Scientist: The target is adenylate kinase from Micavibrio aeruginosavorus: MPKPTASNRIAIIGPSSSGKSTLAGNLSHMLEAPVLHLDQLAHIPHSNWKRQPSDFIVLEQRKFMLDNERWIIEGNYSVCMPERFDHADTVIWCDPSLAGCIYRYIKRCIEGDKNRAGALDGAKGEFSIELIKFTLNTYPKNKLKYANLIAQAPHLKLLHLKTFKDIKQFKL

The starting binder is a nanobody, numbered sequentially along its chain: EVQLVESGGGVVQPGGSLRLSCVASRIISSDNIMAWYRQTPGNQRDWLATITLGGNTKYADSVKGRFTVSRDNAKNTVYLQMNSLRPEDTALYYCRDRSRDYWGQGTLVTVSS

The predicted pose of the binder on its target:
């Protein structure tokens, strides 16, 4: 089976703490292609919380794709996936064990507390058991959703990385 | 490692029907995405149909209404029912596991009068 020669427009999806952001950065460096991190868009304040993160993220993704012939977009906002997948040539799905993702999330939260430069006001960072419960309850459904969205885009080259080793060692 | 084995190809007259089978050597996981392709000499493989484990399907416009993809998870098998066959459907037909990027060896379908 001959493989496509180049990947120029790459969508990267996967659960939090799967390594997708690190992979995106590594690929950006190697391909000299810009990266859009969808989670970073969601952290921008806006006046109407109910609708603006989705609408804003969709519009910013569209602009990014129009502005760049080559690109990497990482993130899981399913409302953004149909248009992104229409314009992508490749989707990389970082899909390691759920237990491993939870472990890495917890480790990151602990290290984030250590690395906060001593919040002078004693601010409470919320290291959330609720986010762990949310992840456990939602990721199995999200795997099915991602499979359906990928199935609706038959032109995409799918690179389904099912272990942390595969993700860490991934090369185009 | 998954082996995919297609069968059911053969020679059929225009207007006829065939059912292709694709048997997987292992249990197909819940995130498995299976697809059928075909290839004529000198051309790239053309996508025809996709089915997920949950039963969601999609078809290429060229075969919509004539071909139906289905699966029997108890037998680890995906099917392609081909009706109203035409000479231009003559091709080598492949199944593919898109999640693991495995291909079968192909089964030849010849539609001729």
């Amino acid at each position: 089976m001959p493989k496509p020669t180049a990947s120029n427009r790459i969508a990267i999806i996967g659960p939090s703490s799967s390594g997708k952001s690190t992979l995106a950065g590594n690929l950006s460096h190697m391909l000299e292609a810009p990266v859009l991190h969808l989670d970073q868009l969601a952290h921008i304040p806006h006046s109407n919380w109910k609708r603006q993160p989705s609408d804003f993220i969709v519009l910013e993704q569209r602009k990014f794709m129009l502005d760049n012939e080559r690109w990497i977009i990482e993130g899981n906002y399913s409302v953004c996936m149909p248009e992104r997948f229409d314009h992508a040539d490749t989707v990389i799905w970082c899909d390691p064990s759920l237990a491993g993702c939870i472990y890495r999330y917890i480790k990151r939260c602990i290290e984030g507390d250590k690395n906060r430069a001593g919040a002078l006001d004693g601010a409470k960072g919320e290291f959330s058991i609720e986010l762990i419960k949310f992840t456990l309850n939602t990721y199995p459904k999200n795997k099915l959703k991602y499979a359906n969205l990928i199935a609706q885009a038959p032109h995409l080259k799918l690179l389904h990385l099912k272990t942390f080793k595969d993700i860490k060692q991934f090369k185009l | 490692e998954v082996q995919l084995v297609e069968s059911g190809g053969g020679v059929v007259q225009p207007g006829g029907s065939l059912r292709l089978s694709c048997v997987a050597s292992r249990i197909i996981s819940s995130d498995n995405i299976m697809a059928w392709y075909r290839q004529t000499p000198g051309n790239q493989r053309d996508w025809l149909a996709t089915i997920t484990l949950g039963g969601n399907t999609k078809y290429a416009d060229s075969v919509k209404g004539r071909f139906t993809v289905s699966r029997d998870n108890a037998k680890n098998t995906v099917y392609l029912q081909m009706n109203s066959l035409r000479p231009e459907d003559t091709a080598l037909y492949y199944c593919r596991d898109r999640s693991r990027d495995y291909w079968g060896q192909g089964t030849l379908v010849t539609v001729s009068s």

Where do they meet?

Colleague: On a target helix bearing Lys143, Ala147, Asn148, Ile150, Ala151 and Gln152, and on nearby loops and strands bearing Pro154, Leu156, His160 and Lys162. The structures and binding effects are all predictions and may be mistaken. Each mutant is built from the best design so far, the reference, and compared with it.

Scientist: Consider T52G with K58Y, in the binder's CDR2. Thr52 rests on the target's Ala147, while Lys58 lies against Gln152 and hydrogen-bonds to its backbone. Does predicted binding rise, fall or hold?

Colleague: It rises sharply, and this mutant becomes the reference. Tyr58 gives up the hydrogen bond but covers the target's Asn148, Ala151 and Gln152. Gly52 only grazes Ala151, and the binder's Leu53 now meets Lys143, Leu144 and Ala147. Removing threonine may let the loop settle against the helix, though either replacement could drive the gain.

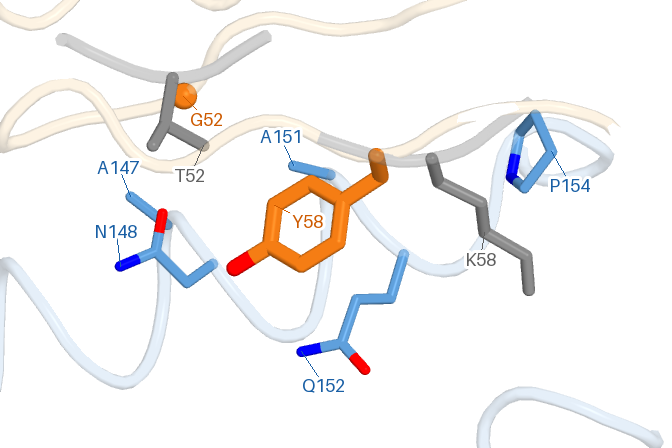
K58Y and T52G near the target's Ala147, Asn148, Ala151 and Gln152, with old side chains gray, new ones orange and target residues blue. Only one of the repeated predictions is pictured each time, with dashes for its possible hydrogen bonds; the text goes by what most predictions agree on, which may be fewer bonds.

Scientist: The binder's Ile33 touches the target's Ala147, Ile150 and Ala151, and Ser99 hydrogen-bonds to His160. Is I33L with S99H an improvement?

Colleague: No, it is predicted to be a long step backward. Leu33 keeps the same partners, and His99 keeps the bond while adding the target's Trp93 and Leu158. But the binder's Asp31 loses its packing on Lys143, and Asn32 its bond to Lys162. The new shapes may displace CDR1.

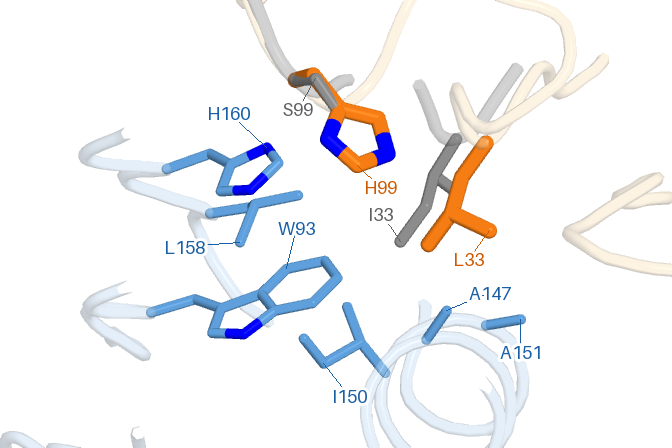
I33L and S99H beside the target's Trp93, Ile150, Leu158 and His160.

Scientist: Do G52V, L53I and Y58K weaken binding? The binder's Gly52 grazes Ala151, Leu53 covers Lys143, Leu144 and Ala147, and Tyr58 spans Asn148, Ala151 and Gln152.

Colleague: Yes, greatly, in the prediction. Val52 reaches the target's Ala147, but Ile53 has no lasting contact, Lys58 touches only Gln152, and the binder's Ile33 leaves Ala151. Valine and isoleucine branch close to the backbone, which may hold the loop off the helix.

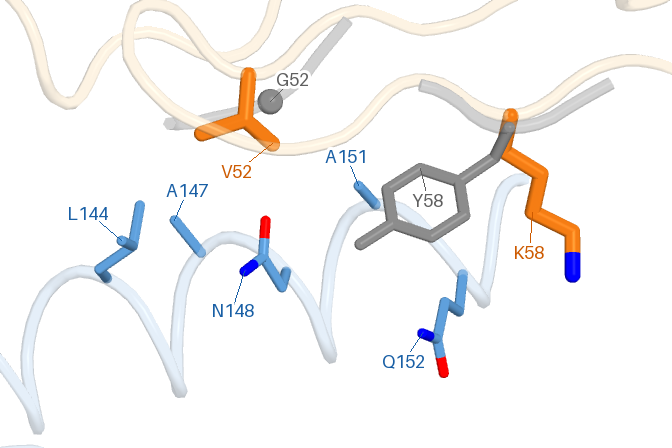
Y58K and G52V facing the target's Ala147, Asn148, Ala151 and Gln152.

Scientist: Assess whether S29Q, G52Y and L53Y damage binding. The binder's Ser29 just brushes the target's Lys162, while Gly52 and Leu53 face the helix.

Colleague: They do; predicted binding suffers badly. No reliable pose emerges, so the new contacts are unknown. Two adjacent tyrosines may be too bulky for that close approach.

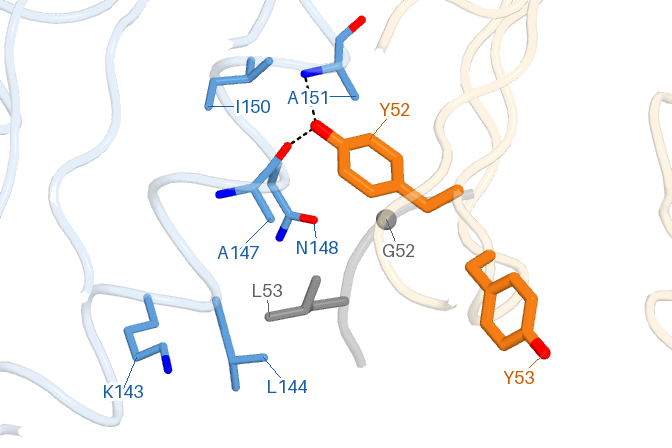
G52Y and L53Y by the target's Lys143, Leu144 and Ala147.

Scientist: Do S29I, L53W and N56H disrupt association? The binder's Ser29 is near Lys162, Leu53 lies on the helix, and Asn56 rests on the target's Asn148.

Colleague: Yes, modelled association is severely disrupted, and the binder's placement is uncertain. Tryptophan may overfill the space leucine occupies, but the other two replacements could contribute.

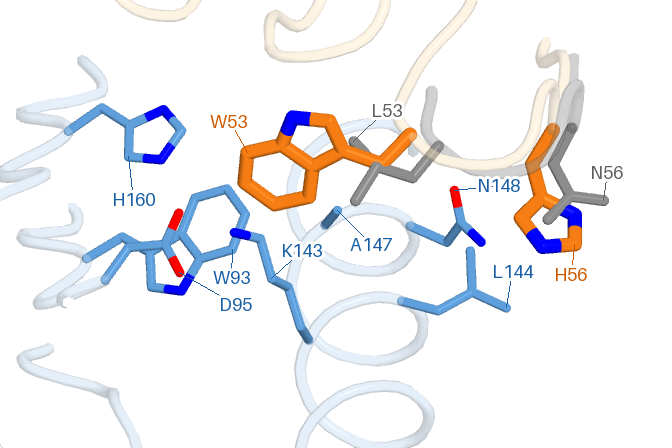
L53W and N56H laid onto the reference pose, near the target's Lys143, Leu144 and Asn148.

Scientist: The binder's Asp31 forms a salt bridge with the target's Lys143, though it sits near the like-charged Asp95. Asn32 hydrogen-bonds to Lys162. Would D31I with N32D be expected to raise or lower binding?

Colleague: Lower it, most likely by a lot, with no trustworthy pose. Isoleucine removes a possible repulsion but also the salt bridge, and moving the negative charge one position along apparently does not compensate.

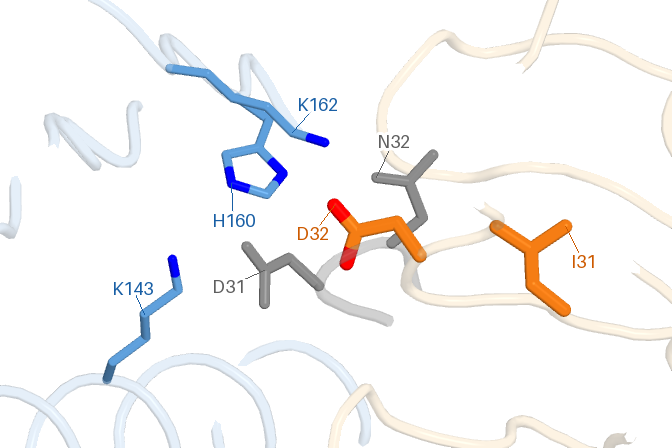
D31I and N32D laid onto the reference pose, beside the target's Lys143 and Lys162.

Scientist: Consider G52K with S99G. The binder's Gly52 skims the target's Ala151, and Ser99 bonds to His160. Which way does binding go?

Colleague: Steeply down, by prediction, and the complex has no dependable geometry. Lysine puts a long, charged chain by a nonpolar patch, while glycine removes the hydroxyl available to His160. Either could be costly.

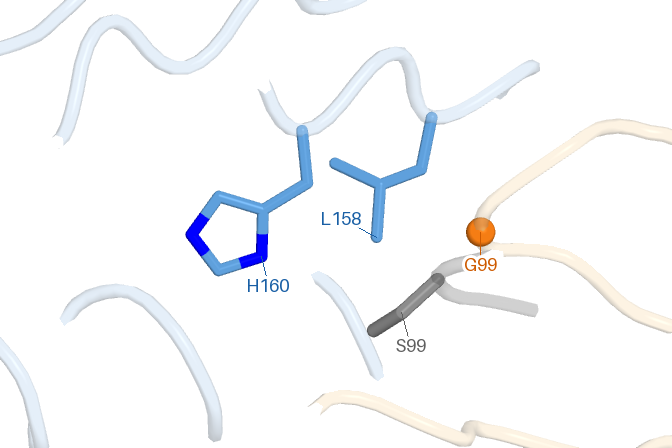
S99G beside the target's Leu158 and His160.

Scientist: Is D31Y with S99R an improvement? The old side chains pair with the target's Lys143 and His160, respectively.

Colleague: No, it is computed to be much worse, with no clear docking position. Tyrosine cannot form the salt bridge, and arginine may be too large for serine's place against the strand.

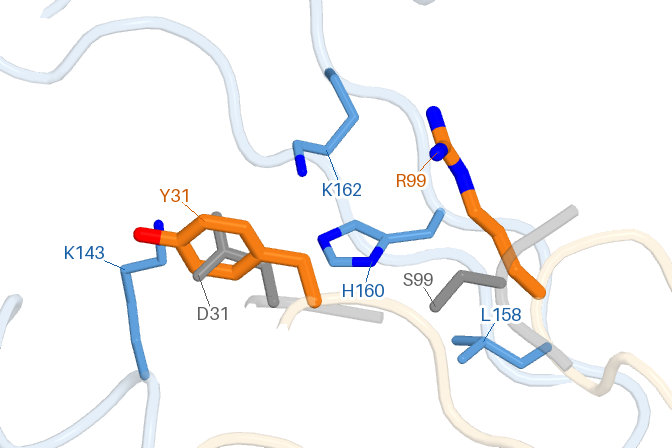
D31Y and S99R near the target's Lys143, His160 and Lys162.

Scientist: The binder's Thr50 and Tyr58 both touch the target's Ala151, with Tyr58 also on Asn148 and Gln152. Do T50M and Y58K weaken binding?

Colleague: Yes, predicted binding is far weaker, and the pose is unresolved. Methionine may crowd Ala151, and lysine lacks a flat face to lay on the helix.

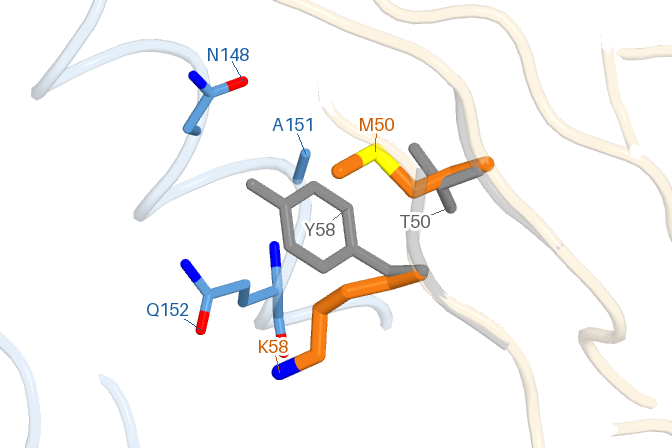
Y58K and T50M laid onto the reference pose, by the target's Asn148, Ala151 and Gln152.

Scientist: Assess D31E, T50L and G52S. The binder's Asp31 pairs with the target's Lys143, Thr50 rests on Ala151, and Gly52 brushes it. Is binding damaged?

Colleague: It is, heavily, in the model, which finds no convincing pose. Glutamate preserves the charge, so charge alone does not protect this mutant. All three side chains grow, perhaps more than the fit allows.

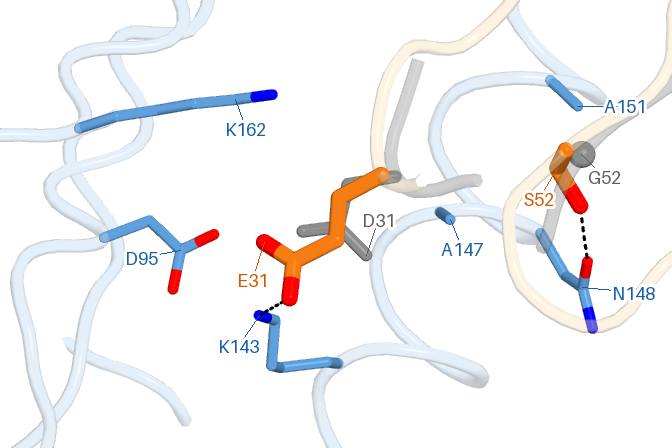
D31E and G52S near the target's Lys143, Ala147 and Ala151.

Scientist: Do D31S, L53G and G54A disrupt association? The binder's Asp31 and Leu53 share the target's Lys143, Leu53 also covers Leu144 and Ala147, and Gly54 grazes Leu144.

Colleague: Yes, predicted association drops sharply, leaving the placement in doubt. Removing both an acidic group and a hydrophobic side chain plausibly loosens the hold on this part of the helix.

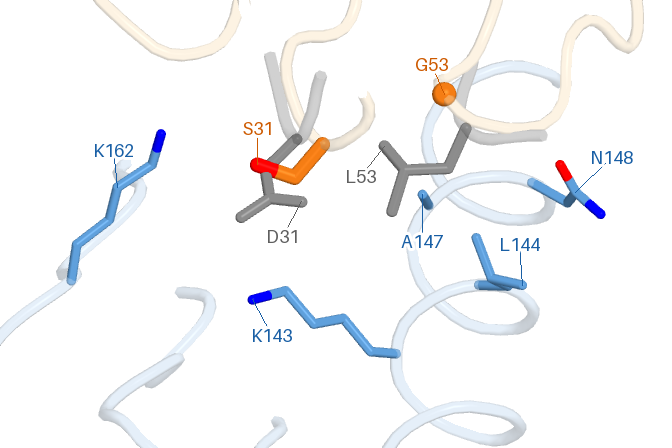
D31S and L53G by the target's Lys143, Leu144 and Ala147.

Scientist: Would Y58K with R100N be expected to raise or lower binding? The binder's Tyr58 touches three helix residues, while Arg100 has no persistent partner.

Colleague: Lower it substantially, most likely. Lys58 retains only the target's Gln152, and Asn100 makes no lasting contact either. That points toward the lost ring, although an indirect effect from position 100 remains possible.

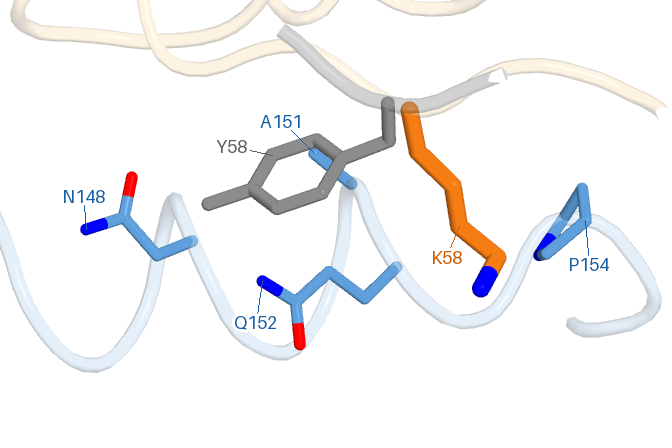
Y58K facing the target's Asn148, Ala151 and Gln152.

Scientist: Consider G52A with Y58R. The binder's Gly52 and Tyr58 both border the target's Ala151. Does binding rise, fall or hold?

Colleague: It falls a long way in the prediction. Ala52 meets the target's Ala147, and Arg58 touches only Gln152. The binder's Ile33 loses Ala151, and Leu53 loses Ala147. Arginine, like lysine, is long, flexible and positive, which may suit this uncharged patch poorly.

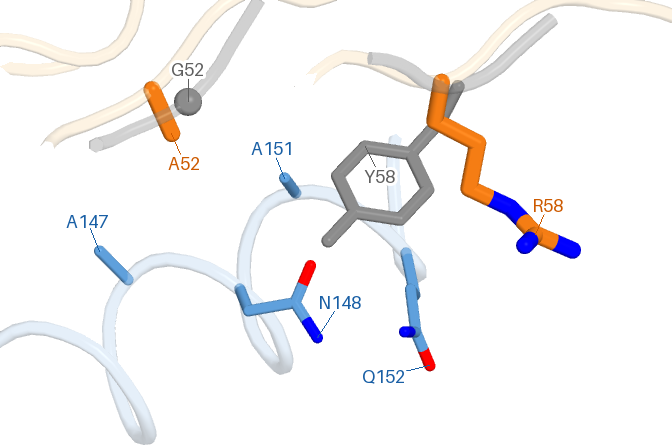
Y58R and G52A beside the target's Ala147, Asn148, Ala151 and Gln152.

Scientist: Is the mutant with D31G, G52P and R98G an improvement? The binder's Asp31 pairs with Lys143, Gly52 skims Ala151, and Arg98 hydrogen-bonds to the target's backbone at Ile150, Ala153 and Leu156.

Colleague: No, it is a large predicted setback, without a credible pose. The glycines remove side chains that probably anchor CDR1 and CDR3, and proline may distort CDR2.

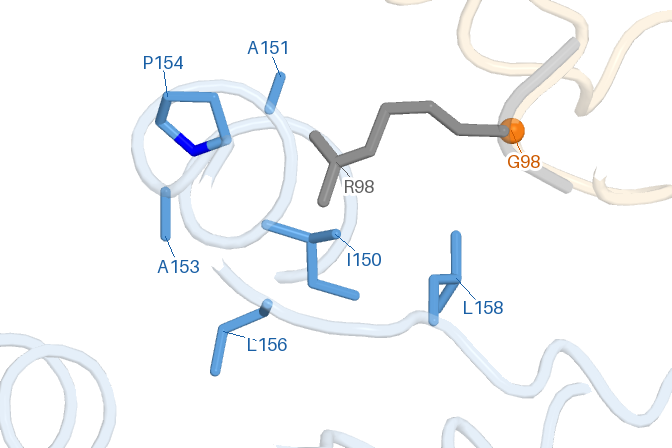
R98G laid onto the reference pose, near the target's Ile150, Ala153 and Leu156.

Scientist: Do Y58M and R98E weaken binding? The binder's Tyr58 lies on the helix, and Arg98 holds the target's backbone where that helix ends.

Colleague: Yes, modelled binding is much weaker, and no arrangement is well supported. Arginine can donate hydrogen bonds to backbone carbonyl oxygens, whereas charged glutamate cannot and would tend to repel them. Losing the ring at 58 may add to the cost.

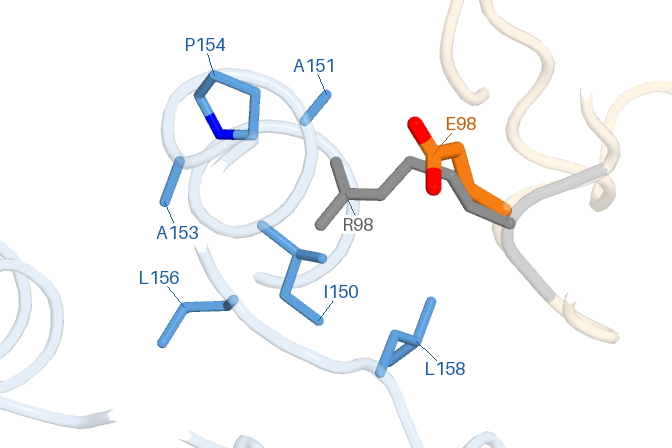
R98E laid onto the reference pose, near the target's Ile150, Ala153 and Leu156.

Scientist: Assess whether G52A, N56Y and Y58H damage binding. The binder's Gly52 grazes the target's Ala151, Asn56 rests on Asn148, and Tyr58 spans Asn148, Ala151 and Gln152.

Colleague: They don't; predicted binding improves, and this mutant becomes the reference. Ala52 meets the target's Ala147, Tyr56 lies on Asn148, and His58 touches Gln152. The binder's Ile33 loses Ala147 and Ala151, and Leu53 loses Ala147, so the contacts alone do not explain the gain. G52A also appears in the much poorer mutant with Arg58, which suggests the difference lies at 56 and 58. Perhaps two rings share the surface that Tyr58 covers in the previous reference.

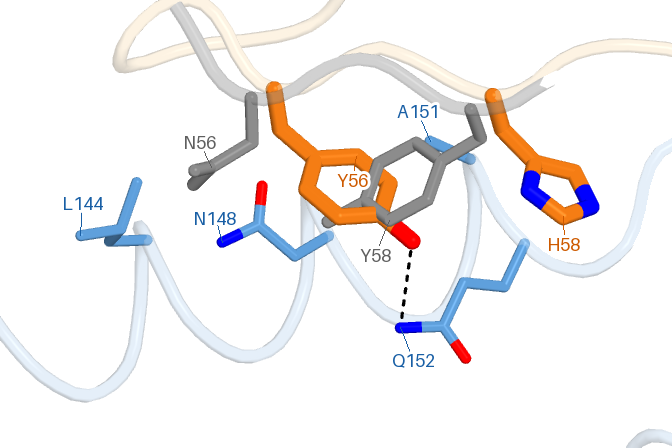
Y58H and N56Y against the target's Asn148, Ala151 and Gln152.

Scientist: Which design is best overall?

Colleague: That last mutant, carrying T52A, N56Y and K58H relative to the start. It has a confidently modelled interface and far better predicted binding than the starting nanobody: EVQLVESGGGVVQPGGSLRLSCVASRIISSDNIMAWYRQTPGNQRDWLATIALGGYTHYADSVKGRFTVSRDNAKNTVYLQMNSLRPEDTALYYCRDRSRDYWGQGTLVTVSS

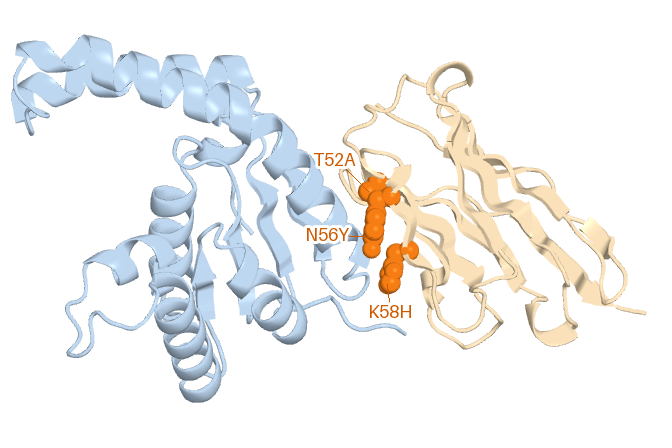
The final complex, with the target pale blue, the binder pale orange and side chains that differ from the start as orange spheres.

Scientist: What does this target want from a binder?

Colleague: The predictions favor a close CDR2 fit along the helix: glycine or alanine at binder position 52, leucine at 53 against the target's Lys143 and Leu144, and a ring at 58 against Gln152, best seen as histidine alongside Tyr56 on Asn148. The binder's Ile33, Trp47 and Thr50 supply further packing on Ile150, Pro154 and Ala151, respectively.

Around that, they favor keeping the binder's polar contacts: Asp31 with the target's Lys143, Asn32 with Lys162, Ser99 with His160, and Arg98 with the backbone at the helix's end. They disfavor bulk at 50, 52 and 99, long flexible chains at 58, and replacing Asp31, Leu53 or Arg98. Every mutant combines replacements, so each preference for a single position remains an inference.